# Mutations in a minibinder against ribosome-binding factor A

Target, ribosome-binding factor A from Spirochaetaceae: MASFRRERIANLIREEVSRLILRGEIKDPRVDTLVSVHRVEVSKDLDTARLFVGGFLDEAALETCVEGLNSAAGFIQARLARAIQTRNTPKVRFYLDRSIEEGFAMNQRLKELGSETSDGEVSKAPDERTDSSG

Starting binder, 88 residues: SEERREAIRELKELIEDVDELYEFAKELGDDHAARVLKRLRKYVAFLLKFASTVEDTEKENRFIRHAANAAQKKAEMFKRELEKERAQ

Structure prediction before any mutation:
Amino acid sequence: MASFRRERIANLIREEVSRLILRGEIKDPRVDTLVSVHRVEVSKDLDTARLFVGGFLDEAALETCVEGLNSAAGFIQARLARAIQTRNTPKVRFYLDRSIEEGFAMNQRLKELGSETSDGEVSKAPDERTDSSG
Amino acid sequence: SEERREAIRELKELIEDVDELYEFAKELGDDHAARVLKRLRKYVAFLLKFASTVEDTEKENRFIRHAANAAQKKAEMFKRELEKERAQ
Repeated sequence: MASFRRERIANLIREEVSRLILRGEIKDPRVDTLVSVHRVEVSKDLDTARLFVGGFLDEAALETCVEGLNSAAGFIQARLARAIQTRNTPKVRFYLDRSIEEGFAMNQRLKELGSETSDGEVSKAPDERTDSSG
Repeated sequence: SEERREAIRELKELIEDVDELYEFAKELGDDHAARVLKRLRKYVAFLLKFASTVEDTEKENRFIRHAANAAQKKAEMFKRELEKERAQ
């Protein structure tokens, strides 16, 4: 019974915080829209929630994003209070998702590959994509 | 591995879904959604290239699945938000 409530609250928090990030409602410039909330852990007494985030950013940018999210924690909690309609809305804290540390290294490799094409220019085969059918 | 192959298939389908959402956002005149969806498409394309290039190990497969799931959830949330916007 108690674990179902914690799980339900955790899911509601994940959904609402993800929506706030996606819509750009968190106005701290350190918060990148492509950051994702991977996991939410709500305490037994429902007073606190730990949100673990990752994304397609290098480690420094992701740490900066976590700082921005924590700076906005009060704003986020106020929005959660309205969306969840509980008597006690958990205080939120954001942490880096350490379970994907090797993913940071892989993202670095992808970023290096992507920088060669980050201009948005199609360097080799735009005609093949547009020629093949449409 | 079959896990890697399935992830690649899902990423290809996700790119198509994001392209449709991008066009939907443009049709609604939602410039914010269009910009974010364009960035999401670039990310999914990078992930597809990564999944097609790197060694097929449990660690890489776990990262790819986790990242693909996160991108899928963002696309699904965008779809819901755009549908609400069209309705109102």

Binder helices 2 and 3 lay across a target helix bearing Arg19 and Leu22, loops containing Asp32 to Val35 and Phe56, and another helix presenting Met106 and Leu110. All structures and binding changes were computed, not measured. Each mutant was made from and compared with the baseline, the best design up to that point.

## p.Arg39Trp and p.His66Asn

Binder Arg39, in helix 2, formed a salt bridge with target Asp32 and touched Leu34; binder His66, in helix 3, met target His38. The mutant ranked lower and was dropped. Its pose was uncertain, so the lost charge pair was only a possible cause.

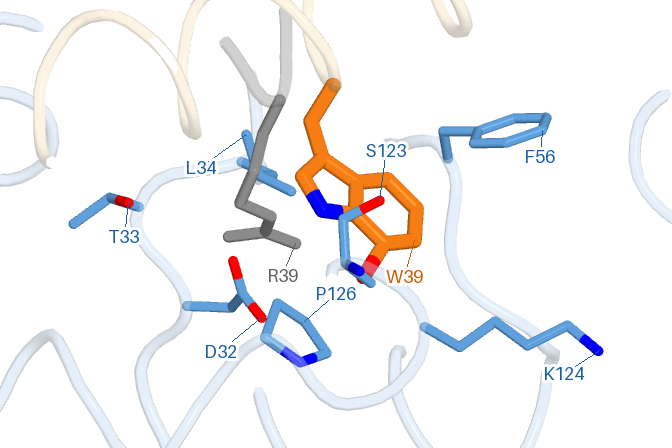
The p.Arg39Trp site near target Asp32 and Leu34, with the old side chain gray, the new one orange and target residues blue. In every panel, a dashed line is a polar contact in that particular model; the description keeps to bonds found in a majority of the models.

## p.Phe46Leu and p.Leu47Val

In binder helix 2, Phe46 rested on target Gly114, while its neighbor Leu47 had no lasting partner. The pair was predicted to strengthen binding and became the baseline. Leu46 reached target Leu110, Leu113 and Gly114, and Val47 also met Leu110. Smaller aliphatic side chains may have nested better against this leucine patch, though neither mutation was tested alone.

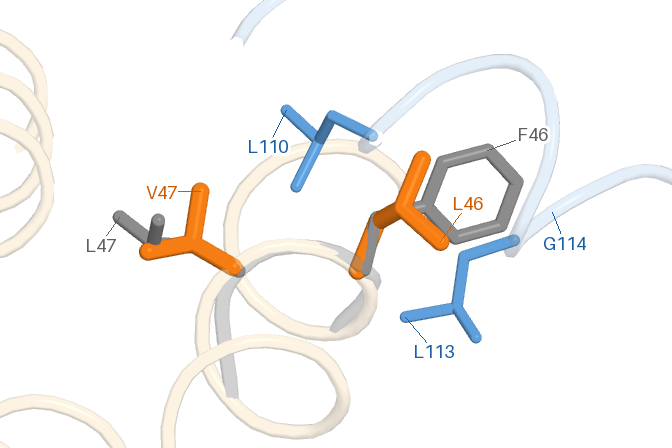
The p.Phe46Leu and p.Leu47Val sites by target Leu110, Leu113 and Gly114, with the old binder overlaid on the new pose.

## p.Arg39Phe and p.Lys49Val

Binder Arg39 still engaged target Asp32 and Leu34, and binder Lys49 lay against target Leu113. This mutant ranked far lower. It could not be placed reliably, but an aromatic ring again removed the charge facing Asp32, a plausible cost.

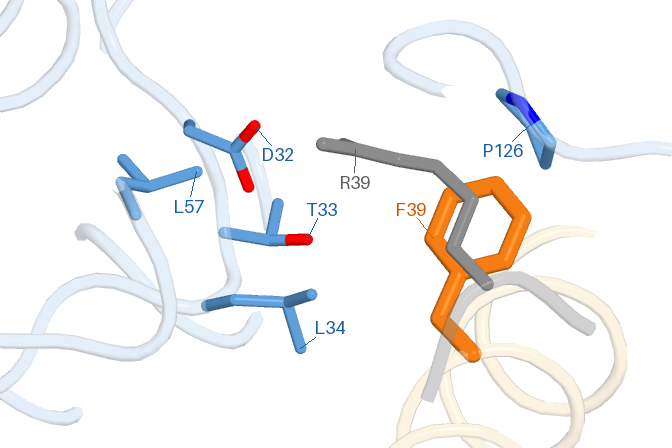
The p.Arg39Phe site with target Asp32, Thr33 and Leu34.

## p.Lys59Ile

Binder Lys59, in helix 3, paired with target Glu102 and touched Met106. Predicted binding was essentially unchanged, and lysine stayed. Ile59 contacted Glu102 without a charge, suggesting that this salt bridge contributed little.

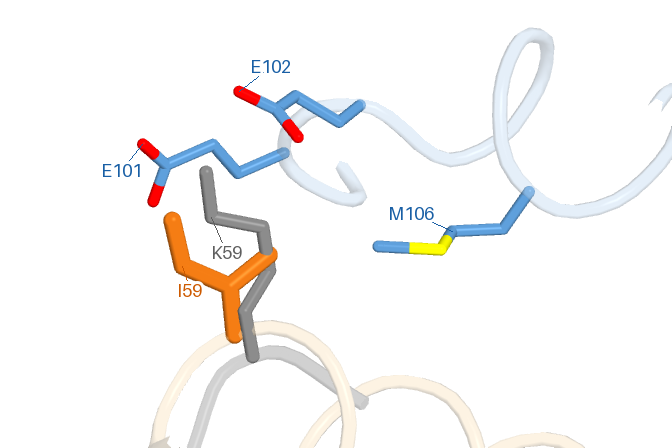
The p.Lys59Ile site beside target Glu102 and Met106.

## p.Leu46Pro and p.Ala70Lys

Binder Leu46 covered target Leu110, Leu113 and Gly114, while Ala70 in binder helix 3 touched target Phe56. The combination was computed to be highly unfavorable. Pro46 kept only Gly114, and Lys70 lay against Phe56. Proline could have distorted helix 2, and lysine brought charge to a nonpolar surface; either might have been responsible.

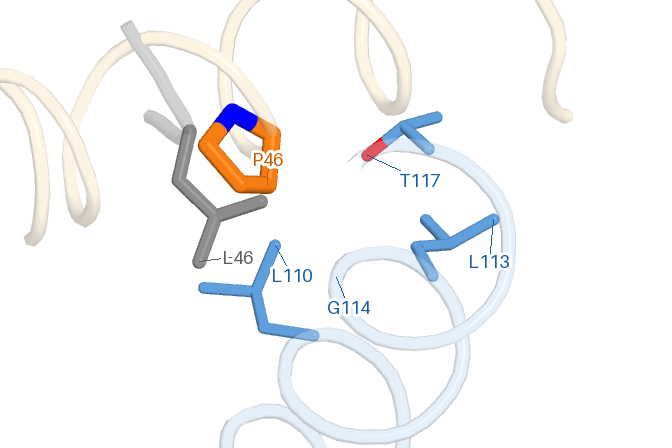
The p.Leu46Pro site with target Leu110, Leu113 and Gly114.

## p.Phe50Tyr

Phe50 of binder helix 2 sat against target Arg109, Leu110 and Leu113. Adding a hydroxyl was predicted to weaken binding. Tyr50 kept those partners and added target Met106, while contacts along helix 3 rearranged. The polar group perhaps suited this patch poorly, but the contacts gave no clear explanation.

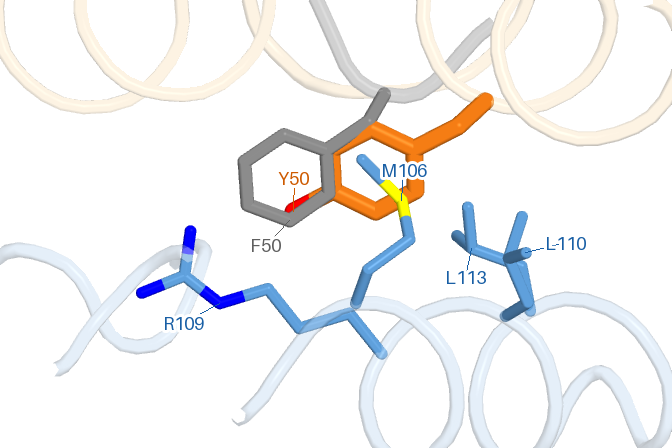
The p.Phe50Tyr site among target Met106, Arg109, Leu110 and Leu113.

## p.Val47Lys and p.Met77Arg

Binder Val47 touched target Leu110, and Met77 in binder helix 3 lay across target Ser18, Arg19 and Leu22. The mutant was expected to be a weaker binder. The pose shifted and Lys47 found no stable partner. Arg77 paired with target Glu15 but approached the target's positive Arg14. Lost hydrophobic packing or charge repulsion may have outweighed the new salt bridge.

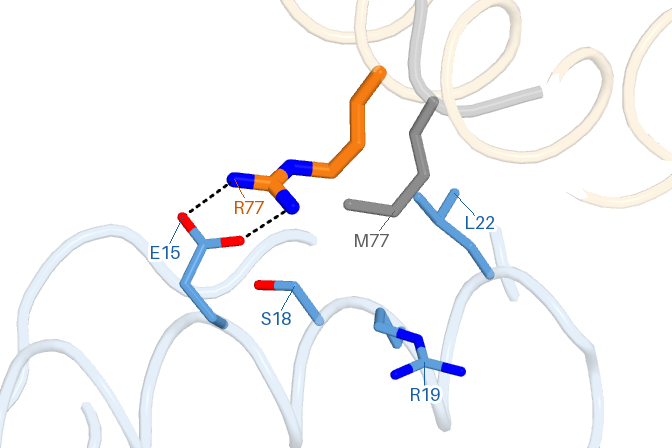
The p.Met77Arg site near target Glu15, Ser18, Arg19 and Leu22.

## p.Phe50Ala and p.His66Asn

Binder Phe50 contacted target Arg109, Leu110 and Leu113, and binder His66 met target His38 and Ile100. Together, the mutations were predicted to diminish binding. Ala50 reached only Leu110 and Asn66 disengaged, so the smaller side chains probably covered too little surface.

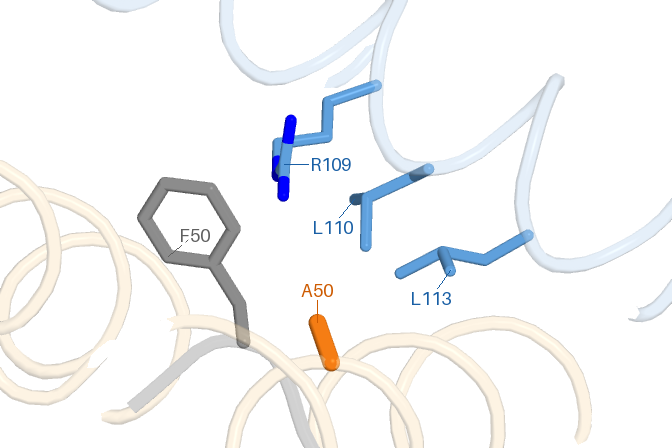
The p.Phe50Ala site facing target Arg109, Leu110 and Leu113.

## p.Phe78Met

Binder Phe78, in helix 3, leaned on target Leu22. The mutant ranked far higher and became the baseline. Met78 kept that contact, and polar links appeared elsewhere: binder Asp30 to target Arg23, binder His32 to the target Gly24 backbone, and binder Arg39 to target Thr33. Flexible methionine may have let the surfaces settle together where a rigid ring had not.

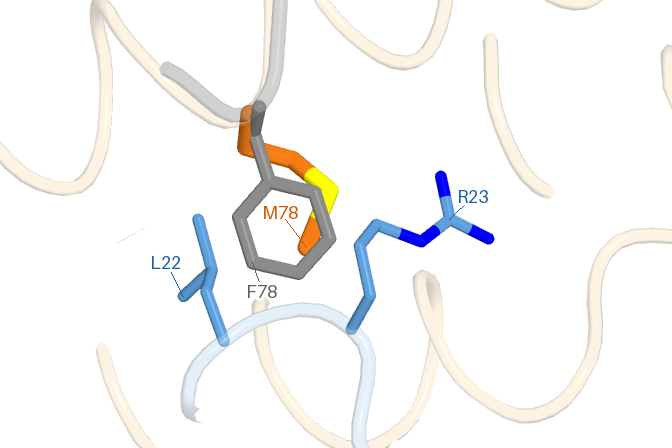
The p.Phe78Met site beside target Leu22 and Arg23.

## p.Phe50Asp and p.Glu55Asp

Binder Phe50 spanned target Arg109, Leu110 and Leu113, and binder loop residue Glu55 paired with that arginine. The change was computed to be unfavorable. In a shifted pose, Asp50 formed a salt bridge with Arg109 but left both leucines, and Asp55 lost its partner. A charge pair apparently could not replace the combined losses.

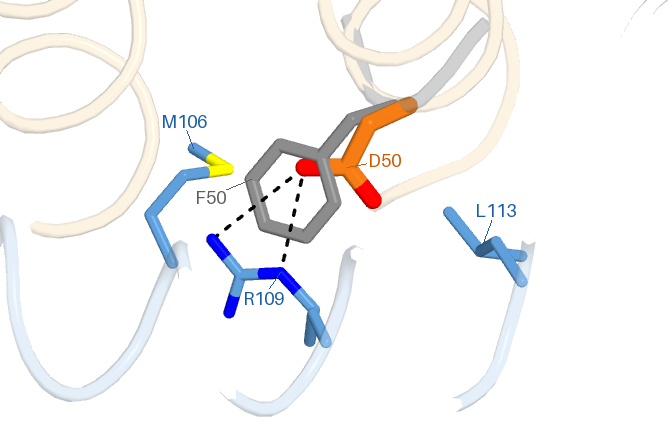
The p.Phe50Asp site by target Met106, Arg109 and Leu113, with the old binder overlaid on the new pose.

## p.Ala70Thr and p.Lys73Glu

In binder helix 3, Lys73 had no consistent contact and Ala70 only grazed target Ser36. The pair was predicted to boost binding and was carried forward. Thr70 still just brushed Ser36, whereas Glu73 formed a salt bridge with target Arg14. Binder Lys74 also gained a hydrogen bond to the target Leu34 backbone. Charge complementarity was a plausible reason, although the mutations were not separated.

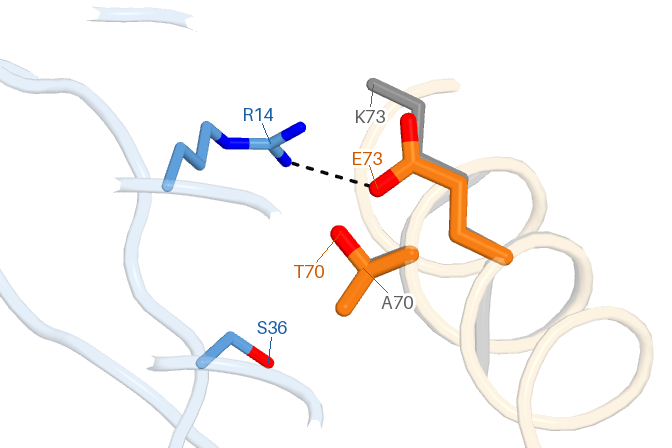
The p.Ala70Thr and p.Lys73Glu sites with target Arg14 and Ser36.

## p.Leu46Met

Binder Leu46 now touched target Phe56, Leu110, Leu113 and Gly114. The mutant ranked about level with the baseline, which was kept. Met46 retained only Leu110 and Gly114, suggesting some latitude for a flexible hydrophobic side chain here.

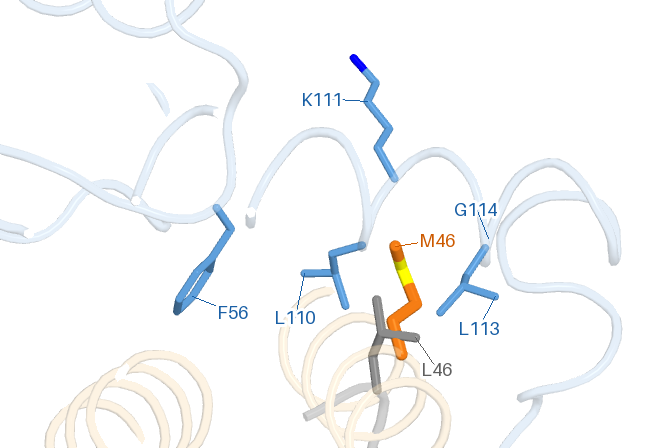
The p.Leu46Met site among target Phe56, Leu110, Leu113 and Gly114.

## p.Lys74His and p.Arg80His

Binder Lys74 hydrogen-bonded to target Ser36 and the backbone of Leu34 and Val35; farther along helix 3, Arg80 paired with target Glu15. A much weaker binder was expected from these mutations. His74 kept only the Leu34 hydrogen bond, and His80 lost contact. Histidine, shorter and mostly neutral, probably lacked the reach and charge for these interactions.

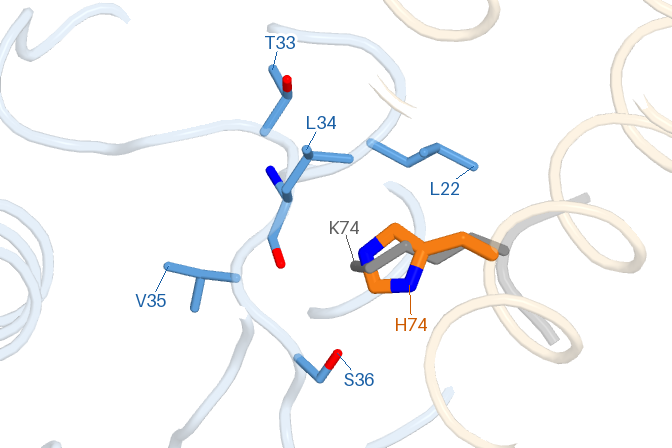
The p.Lys74His site against target Leu34, Val35 and Ser36.

## p.Tyr43Leu

Tyr43 of binder helix 2 lay against target Phe56. Leucine was computed to be favorable and entered the baseline. It kept that contact, and binder Phe63, His66 and Ala67 now reached the same ring, while binder Leu46 left it. The smaller side chain likely made room for helix 3 around Phe56.

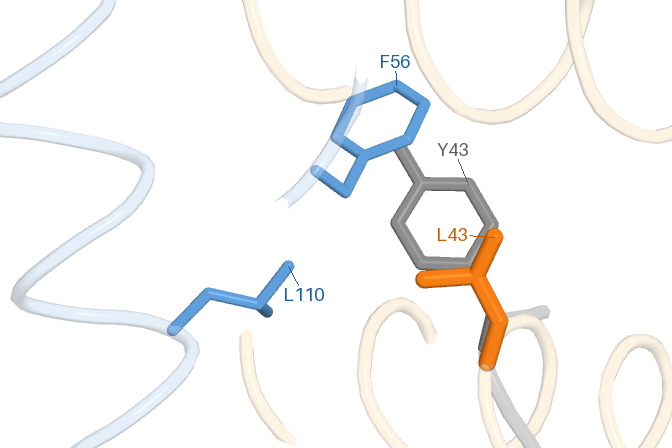
The p.Tyr43Leu site near target Phe56 and Leu110.

## p.Phe50Trp

Binder Phe50 remained against target Arg109, Leu110 and Leu113. With tryptophan, the design ranked lower. Trp50 had the same partners, but binder Val47 lost target Leu110 and binder His66 lost target Phe56. The bulkier ring may have disturbed the surrounding fit.

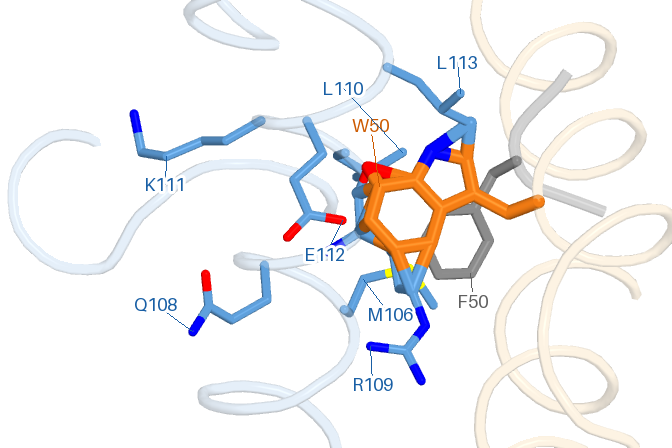
The p.Phe50Trp site with target Arg109, Leu110 and Leu113.

## p.Glu60Asp

Binder Glu60, in helix 3, touched target Met106 and paired with Arg109. Shortening it was predicted to weaken binding. Asp60 kept the salt bridge but lost Met106, and binder Leu46 and Val47 lost contacts with the same target helix. Glutamate's extra methylene probably allowed charge pairing and packing together.

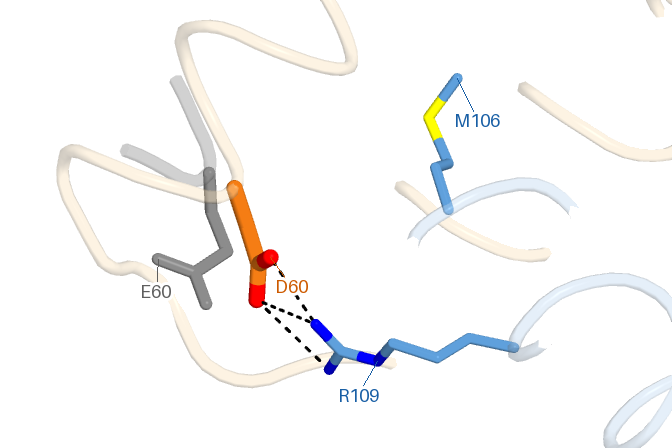
The p.Glu60Asp site beside target Met106 and Arg109.

## Final design and predicted preferences

The best design carried p.Tyr43Leu, p.Phe46Leu, p.Leu47Val, p.Ala70Thr, p.Lys73Glu and p.Phe78Met. It ranked far higher than the start, with a confidently predicted interface.

Final binder: SEERREAIRELKELIEDVDELYEFAKELGDDHAARVLKRLRKLVALVLKFASTVEDTEKENRFIRHAANTAQEKAEMMKRELEKERAQ

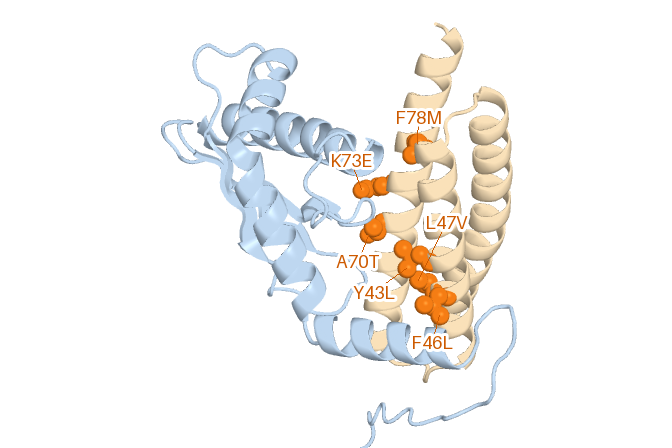
The final complex, with the target pale blue, the binder pale orange and side chains that differ from the start as orange spheres.

The predictions favored moderately sized hydrophobic side chains on the binder: Leu43 against target Phe56, Met78 against target Leu22, and leucine or methionine at 46, alongside Val47, against target Leu110. Binder position 50 preferred phenylalanine to both tyrosine and tryptophan.

Around this packing, they favored long, complementary charged side chains, most clearly binder Glu60 at target Arg109. Paired mutations also supported binder Arg39 at target Asp32, binder Glu73 at target Arg14, binder Arg80 at target Glu15, and binder Lys74 at the target Leu34 and Val35 backbone. The charge on binder Lys59 appeared dispensable.

Binder changes to avoid, each inferred from paired mutations, were aromatics at 39, proline at 46, alanine or aspartate at 50, asparagine at 66, histidine at 74 or 80, and positive charge at 47, 70 or 77.